Side-chain changes at the interface of a minibinder and a Campylobacter thermonuclease

The target is a thermonuclease family protein from Campylobacter, possibly a single domain of it. Its site comprises an exposed strand edge, adjoining hydrophobic side chains and nearby charged loops.

Target sequence: MVRVIDGDTIELLVKQENIKQSPKIKVRLFGIDAPEKKQAFGKEAKEYLSSLILDKEVILIINDKDKYQRFIGTILLNEKDINKEMVKNGYAWAYESYSTKYLAQQADAQMFKLGLWQDENAIKPSEFRRGK

Starting minibinder, 82 residues: SRRFIIRIPISFEDFLELYDRARRLDLPSPVTFILRFREGSKLIPVSIIAREREDAEKIRRLLPELFGEVEVEEEEEEEDDD

In silico complex, binder last:
Amino acid sequence: MVRVIDGDTIELLVKQENIKQSPKIKVRLFGIDAPEKKQAFGKEAKEYLSSLILDKEVILIINDKDKYQRFIGTILLNEKDINKEMVKNGYAWAYESYSTKYLAQQADAQMFKLGLWQDENAIKPSEFRRGK
Amino acid sequence: SRRFIIRIPISFEDFLELYDRARRLDLPSPVTFILRFREGSKLIPVSIIAREREDAEKIRRLLPELFGEVEVEEEEEEEDDD
């Protein structure tokens, strides 16, 4: 079972046969930074990610684990890079401090004023976190 | 270049242990884990991809230690060098 926590974090829960608490895995989407929950467009980003992957069979590519014990990975659905879709449609920033992988998609989303780019005063989630 | 693929259907809990043990091997090249999540399944098809035969063999030797005698599929695949 997949649960969307916010626009760049999901939680995976797989039922076990024995009556033990099933383990939970959090996956941080590689290379993107979605608006914070209390930031403008944060609810929209979460809802968009949910609309893409809820109740779907997904492929998870894992290369790393962060200091918060979250896996860092890419979600594929029908050969589509879901991390890319979040940036391409204006629901997340490309997280350039970590990767240049999605910068082209961000540039296109900005050009066409998609999603969060409808707001010319949009601020990065990292800046929002500091301004709190 | 070549890729070495190990496929094993295991529980999520077993995947977590495998991941931690594989990281402790301190392998010289990166290893990728691919999980196919299906709702309602208690076993997850896991693919482990290594770029070196030695790394794949080290991971392969972990599997009996962790899971006993299980059926494991192994594949060698040639990758274009473009």

The binder's second strand pairs with the target's backbone at V58, L60 and I62, while its first helix covers target V14, I25 and F71. All structures are modelled, and the effect of each mutation is computed, not measured. Every mutation is in the binder, and each mutant is compared with the parent, the best design up to that point.

The first mutant combines the loop mutations S41A and K42R. S41 has no steady contact, whereas K42 forms a salt bridge with target E17. The predicted effect is positive, and both mutations are kept. A41 remains free of the target and R42 only grazes target Q16, so the contacts do not explain the gain.

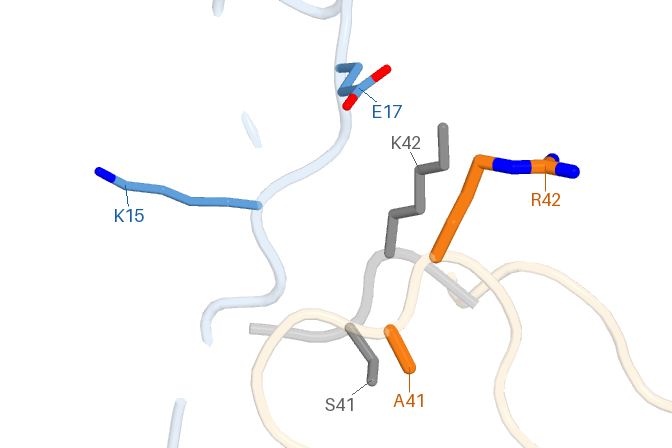
K42R and S41A near target K15 and E17, with old side chains in gray, new ones in orange and target residues in blue. The close-ups each come from a single predicted structure, whose polar contacts are dashed; the description keeps to bonds found in a majority of the models.

L16Y and R23K alter the first helix, where L16 rests on target I25 and F71 and R23 forms a salt bridge with target D64. The calculation is indifferent, and the parent stays. Y16 keeps the same partners, while K23 loses the bridge. The site apparently accepts a larger ring, and the bridge may be dispensable.

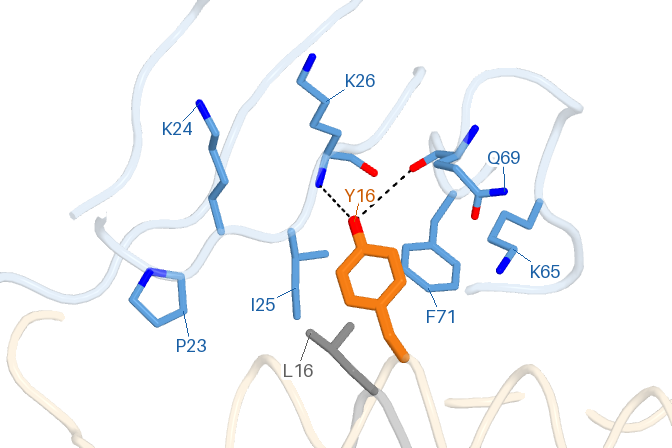
L16Y beside target I25, K65 and F71.

F33I changes a second-strand residue whose backbone hydrogen-bonds to target I62. It is disfavored by the calculation and dropped. I33 keeps the bond and packs against I62, but binder L16 loses target I25 and binder T32 loses its hydrogen bond to target N63. The branched side chain may shift how the binder sits.

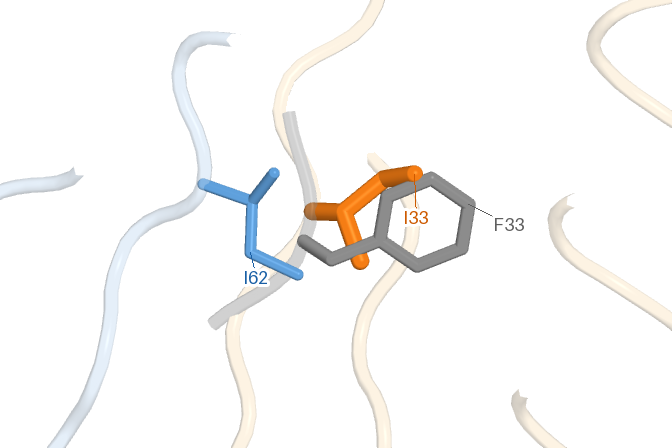
F33I beside target I62.

R36L replaces an arginine on the same strand that lies against target I59. The predicted effect is neutral, so the mutation is not retained. L36 only brushes target V58 and I59, suggesting that the arginine's packing contributes little in this parent.

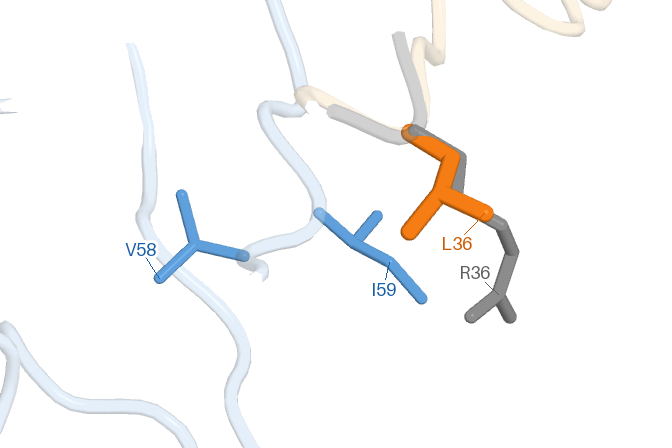
R36L near target V58 and I59.

F12L and Y19V shrink two helix aromatics. F12 contacts target L12, V14, P23 and I25; Y19 contacts target I62, K65 and F71 and hydrogen-bonds to the K65 backbone. The calculation shows no preference, and the parent stands. The leucine keeps the phenylalanine's partners, while V19 retains only F71. Binder F15 now reaches target I25, which may compensate.

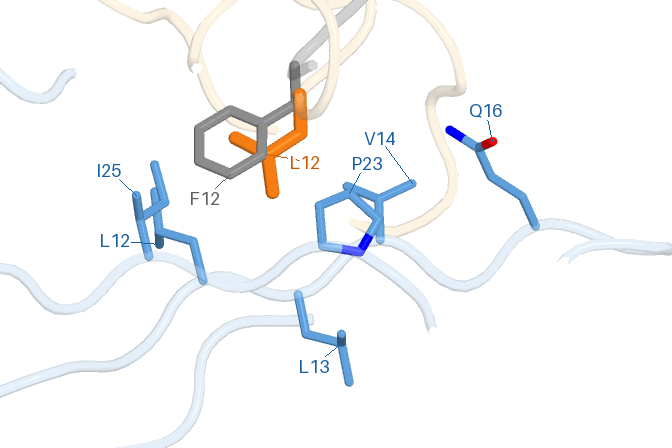
F12L among target L12, V14, P23 and I25.

L35S and R36W fall side by side on the second strand. L35 bonds to the backbone of target L60 and packs against target I62, and R36 lies on target I59. The predicted effect is strongly negative, and both are discarded. The backbone bond survives and W36 still meets I59, but S35 leaves I62. Lost hydrophobic cover or the bulky tryptophan could be responsible.

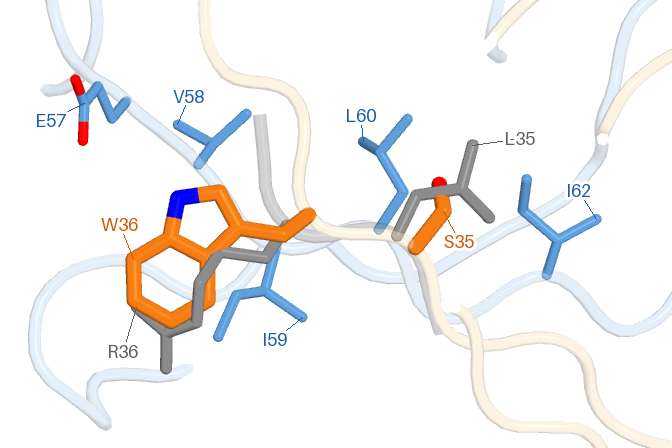
L35S and R36W along target E57 to L60 and I62.

E13K reverses the charge of a helix residue resting on target P23, while V31S changes a loop residue that skims target I62 and N63. Together they make no appreciable computed difference and are left behind. K13 just reaches target Q16 and S31 just reaches I62, so both positions appear peripheral.

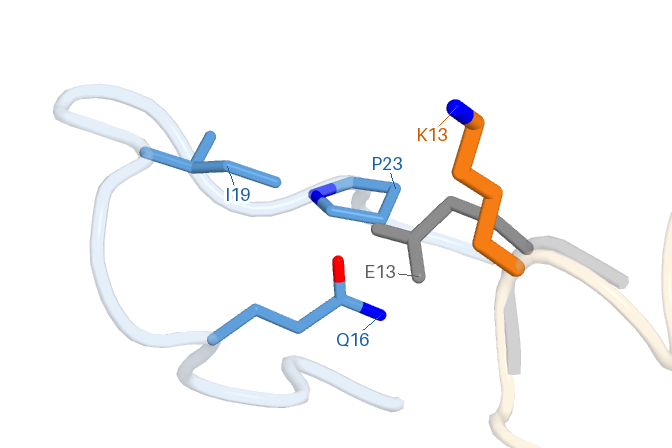
E13K near target Q16, I19 and P23.

F33R is next paired with R36W, changing the strand residues that meet target I62 and I59, respectively. The calculation strongly disfavors this mutant, which is set aside. Its placement on the target is too uncertain to assign contacts. A charge beside I62 may be costly, but R36W is common to both large losses so far and is equally suspect.

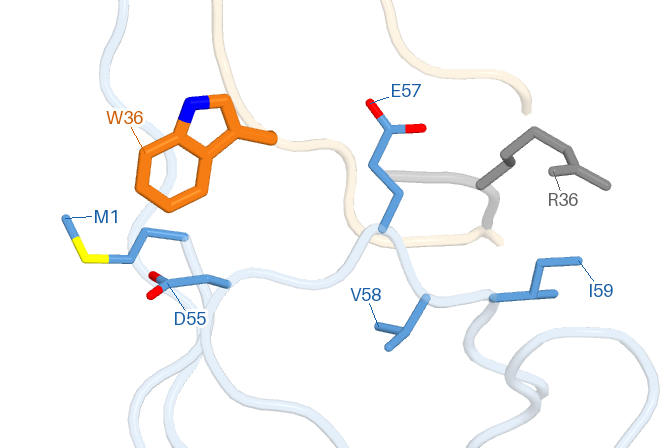
R36W near target E57, V58 and I59, with the mutant superimposed on the parent's pose.

E39P lies in the loop after the second strand, where the glutamate makes only glancing contact with target E57. The calculation favors it, and it becomes the parent. P39 nestles against target D55, K56 and E57, and binder R36 gains packing and a salt bridge with E57. Proline probably helps by stiffening the loop and removing a negative charge from an acidic neighborhood.

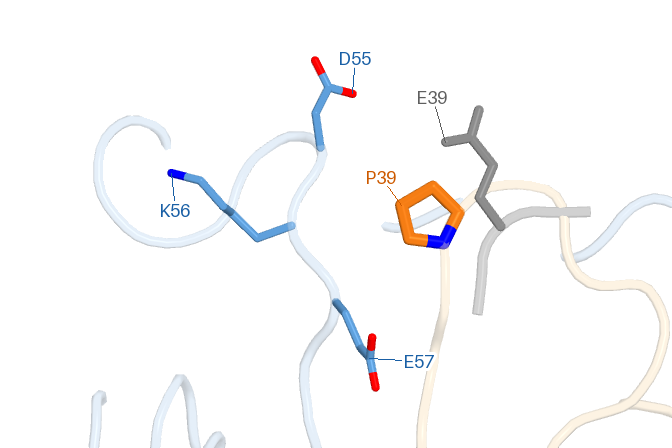
E39P against target D55, K56 and E57.

L35F enlarges the strand residue that bonds to target L60 and packs against target I62. Its predicted effect is negative, and leucine stays. F35 keeps those contacts and adds packing on target L12 and L60, but binder F15 loses I62. The ring seems to crowd its neighbor, so extra contacts need not mean a better fit.

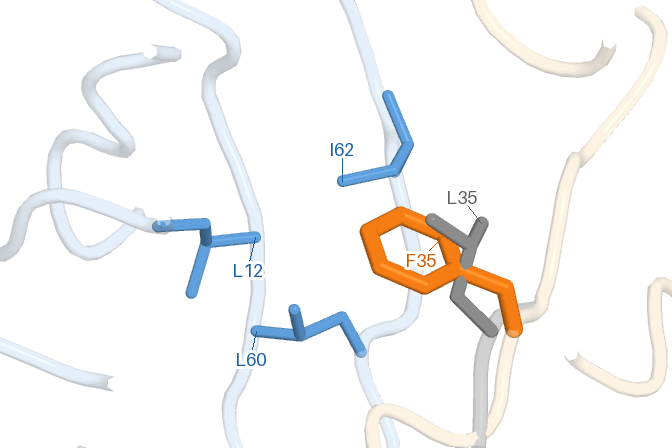
L35F among target L12, L60 and I62.

P39W and R42L change the loop again, where P39 sits against target D55, K56 and E57 and R42 grazes target V14. The pair is heavily disfavored and is not kept. W39 leaves that patch and merely brushes target M1, while L42 still grazes V14. Binder F12, L16 and R36 also lose packing. Removing the proline is a plausible cause, though R42L may contribute.

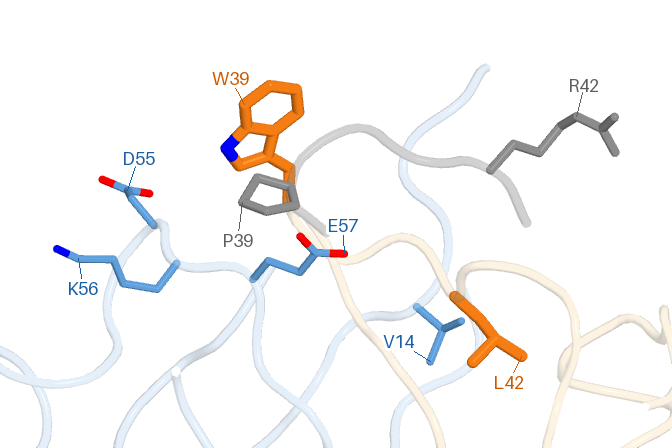
P39W and R42L near target V14, D55, K56 and E57.

I49V trims a third-strand residue with no steady target contact. The prediction is essentially unchanged, as is the parent. V49 is also away from the interface, which probably explains the tolerance.

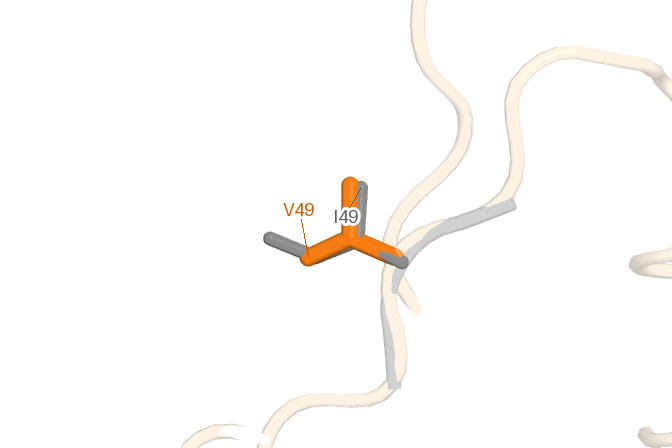
I49V, with no target residue close enough to draw.

S11V replaces a loop serine that lightly touches target Q16. It is neither favored nor disfavored, and is not adopted. V11 finds no steady partner, so its added hydrophobic surface seems to go unused.

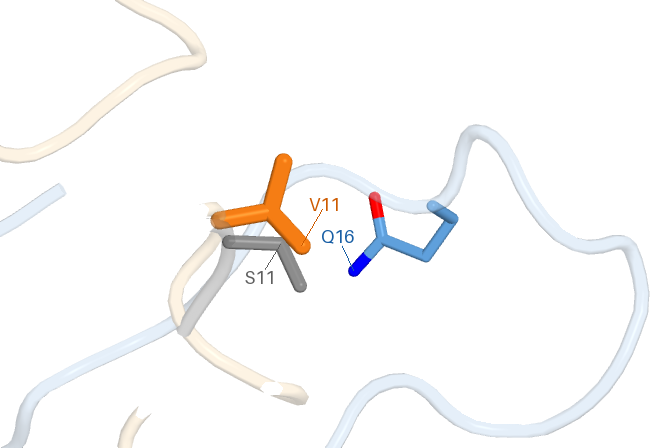
S11V near target Q16.

F12L returns, now with F33W. F12 contacts target L12, V14, P23 and I25, and F33 bonds to the backbone of target I62. The predicted effect is positive, and both mutations enter the parent. Binder L12 lies on target P23, K24 and I25, while binder F37 gains target I25 and binder I44 gains target V14. W33 keeps the backbone bond and packs against I62. The smaller leucine may let its neighbors close in, but neither mutation is tested alone. The disfavored I33 also packed on I62, so that contact is not a sufficient explanation.

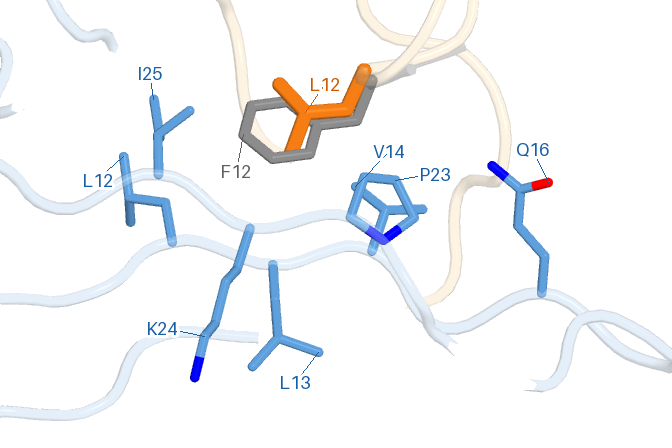
F12L among target L12, V14, P23, K24 and I25.

T32F and L35F add rings to the second strand, where T32 skims target I61 and L35 now contributes only its backbone bond to target L60. The computed effect is strongly negative, and the parent is retained. F32 hardly reaches target I62 and N63, whereas F35 presses on target L12, I25, L60 and I62. Binder F37, P39 and I44 lose target I25, E57 and V14, respectively. Crowding by F35 again seems likely, although T32F may add to the loss.

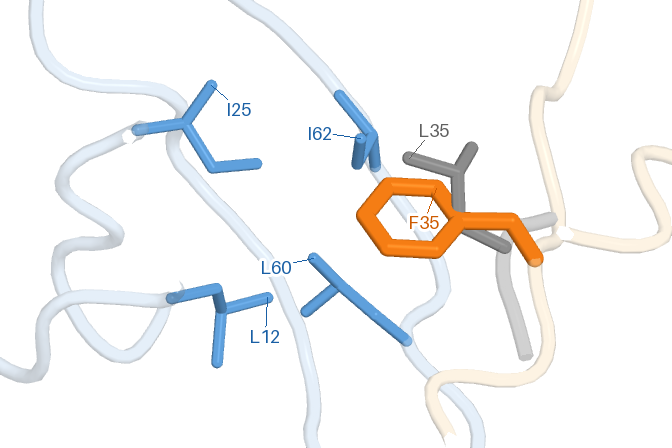
L35F among target L12, I25, L60 and I62.

S11T and E75T change a loop residue at the fringe of target Q16 and a fourth-strand residue without steady contact. The calculation registers no real change, and neither is kept. Neither threonine holds a target contact, consistent with positions outside the interface.

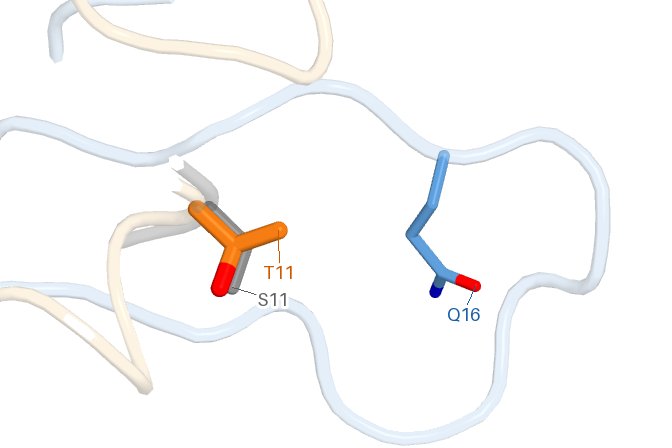
S11T near target Q16.

The best design carries F12L, F33W, E39P, S41A and K42R. The calculation strongly favors it over the start, and its interface is predicted with confidence.

Final sequence: SRRFIIRIPISLEDFLELYDRARRLDLPSPVTWILRFRPGARLIPVSIIAREREDAEKIRRLLPELFGEVEVEEEEEEEDDD

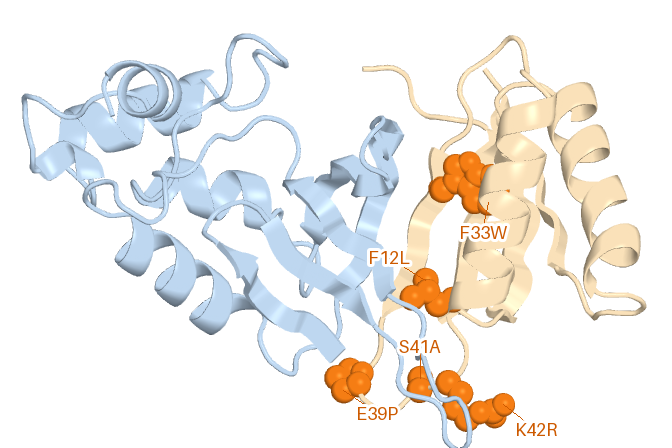
The final complex, with the target in pale blue, the binder in pale orange and side chains that differ from the start as orange spheres.

For this target, the predictions favor a binder strand whose positions 33, 35 and 37 pair with the backbone of target I62, L60 and V58. They prefer an aromatic at 33 and leucine at 35, with binder F37, never varied, covering target L12, V14, I25 and L60. Hydrophobic helix residues at 12, 15, 16 and 19 cover target P23, I25, I62 and F71, with some latitude in size at 12, 16 and 19. The clearest single gain is proline at 39, against target K56 and E57, with binder R36 and R38 complementing the charge of E57.

The predictions argue against isoleucine at 33, phenylalanine at 35 and glutamate at 39. Arginine at 33, serine at 35, phenylalanine at 32, tryptophan at 36 or 39 and leucine at 42 also warrant caution, though each is disfavored only in combination. The changes tried at 11, 13, 31, 49 and 75 offer no predicted benefit.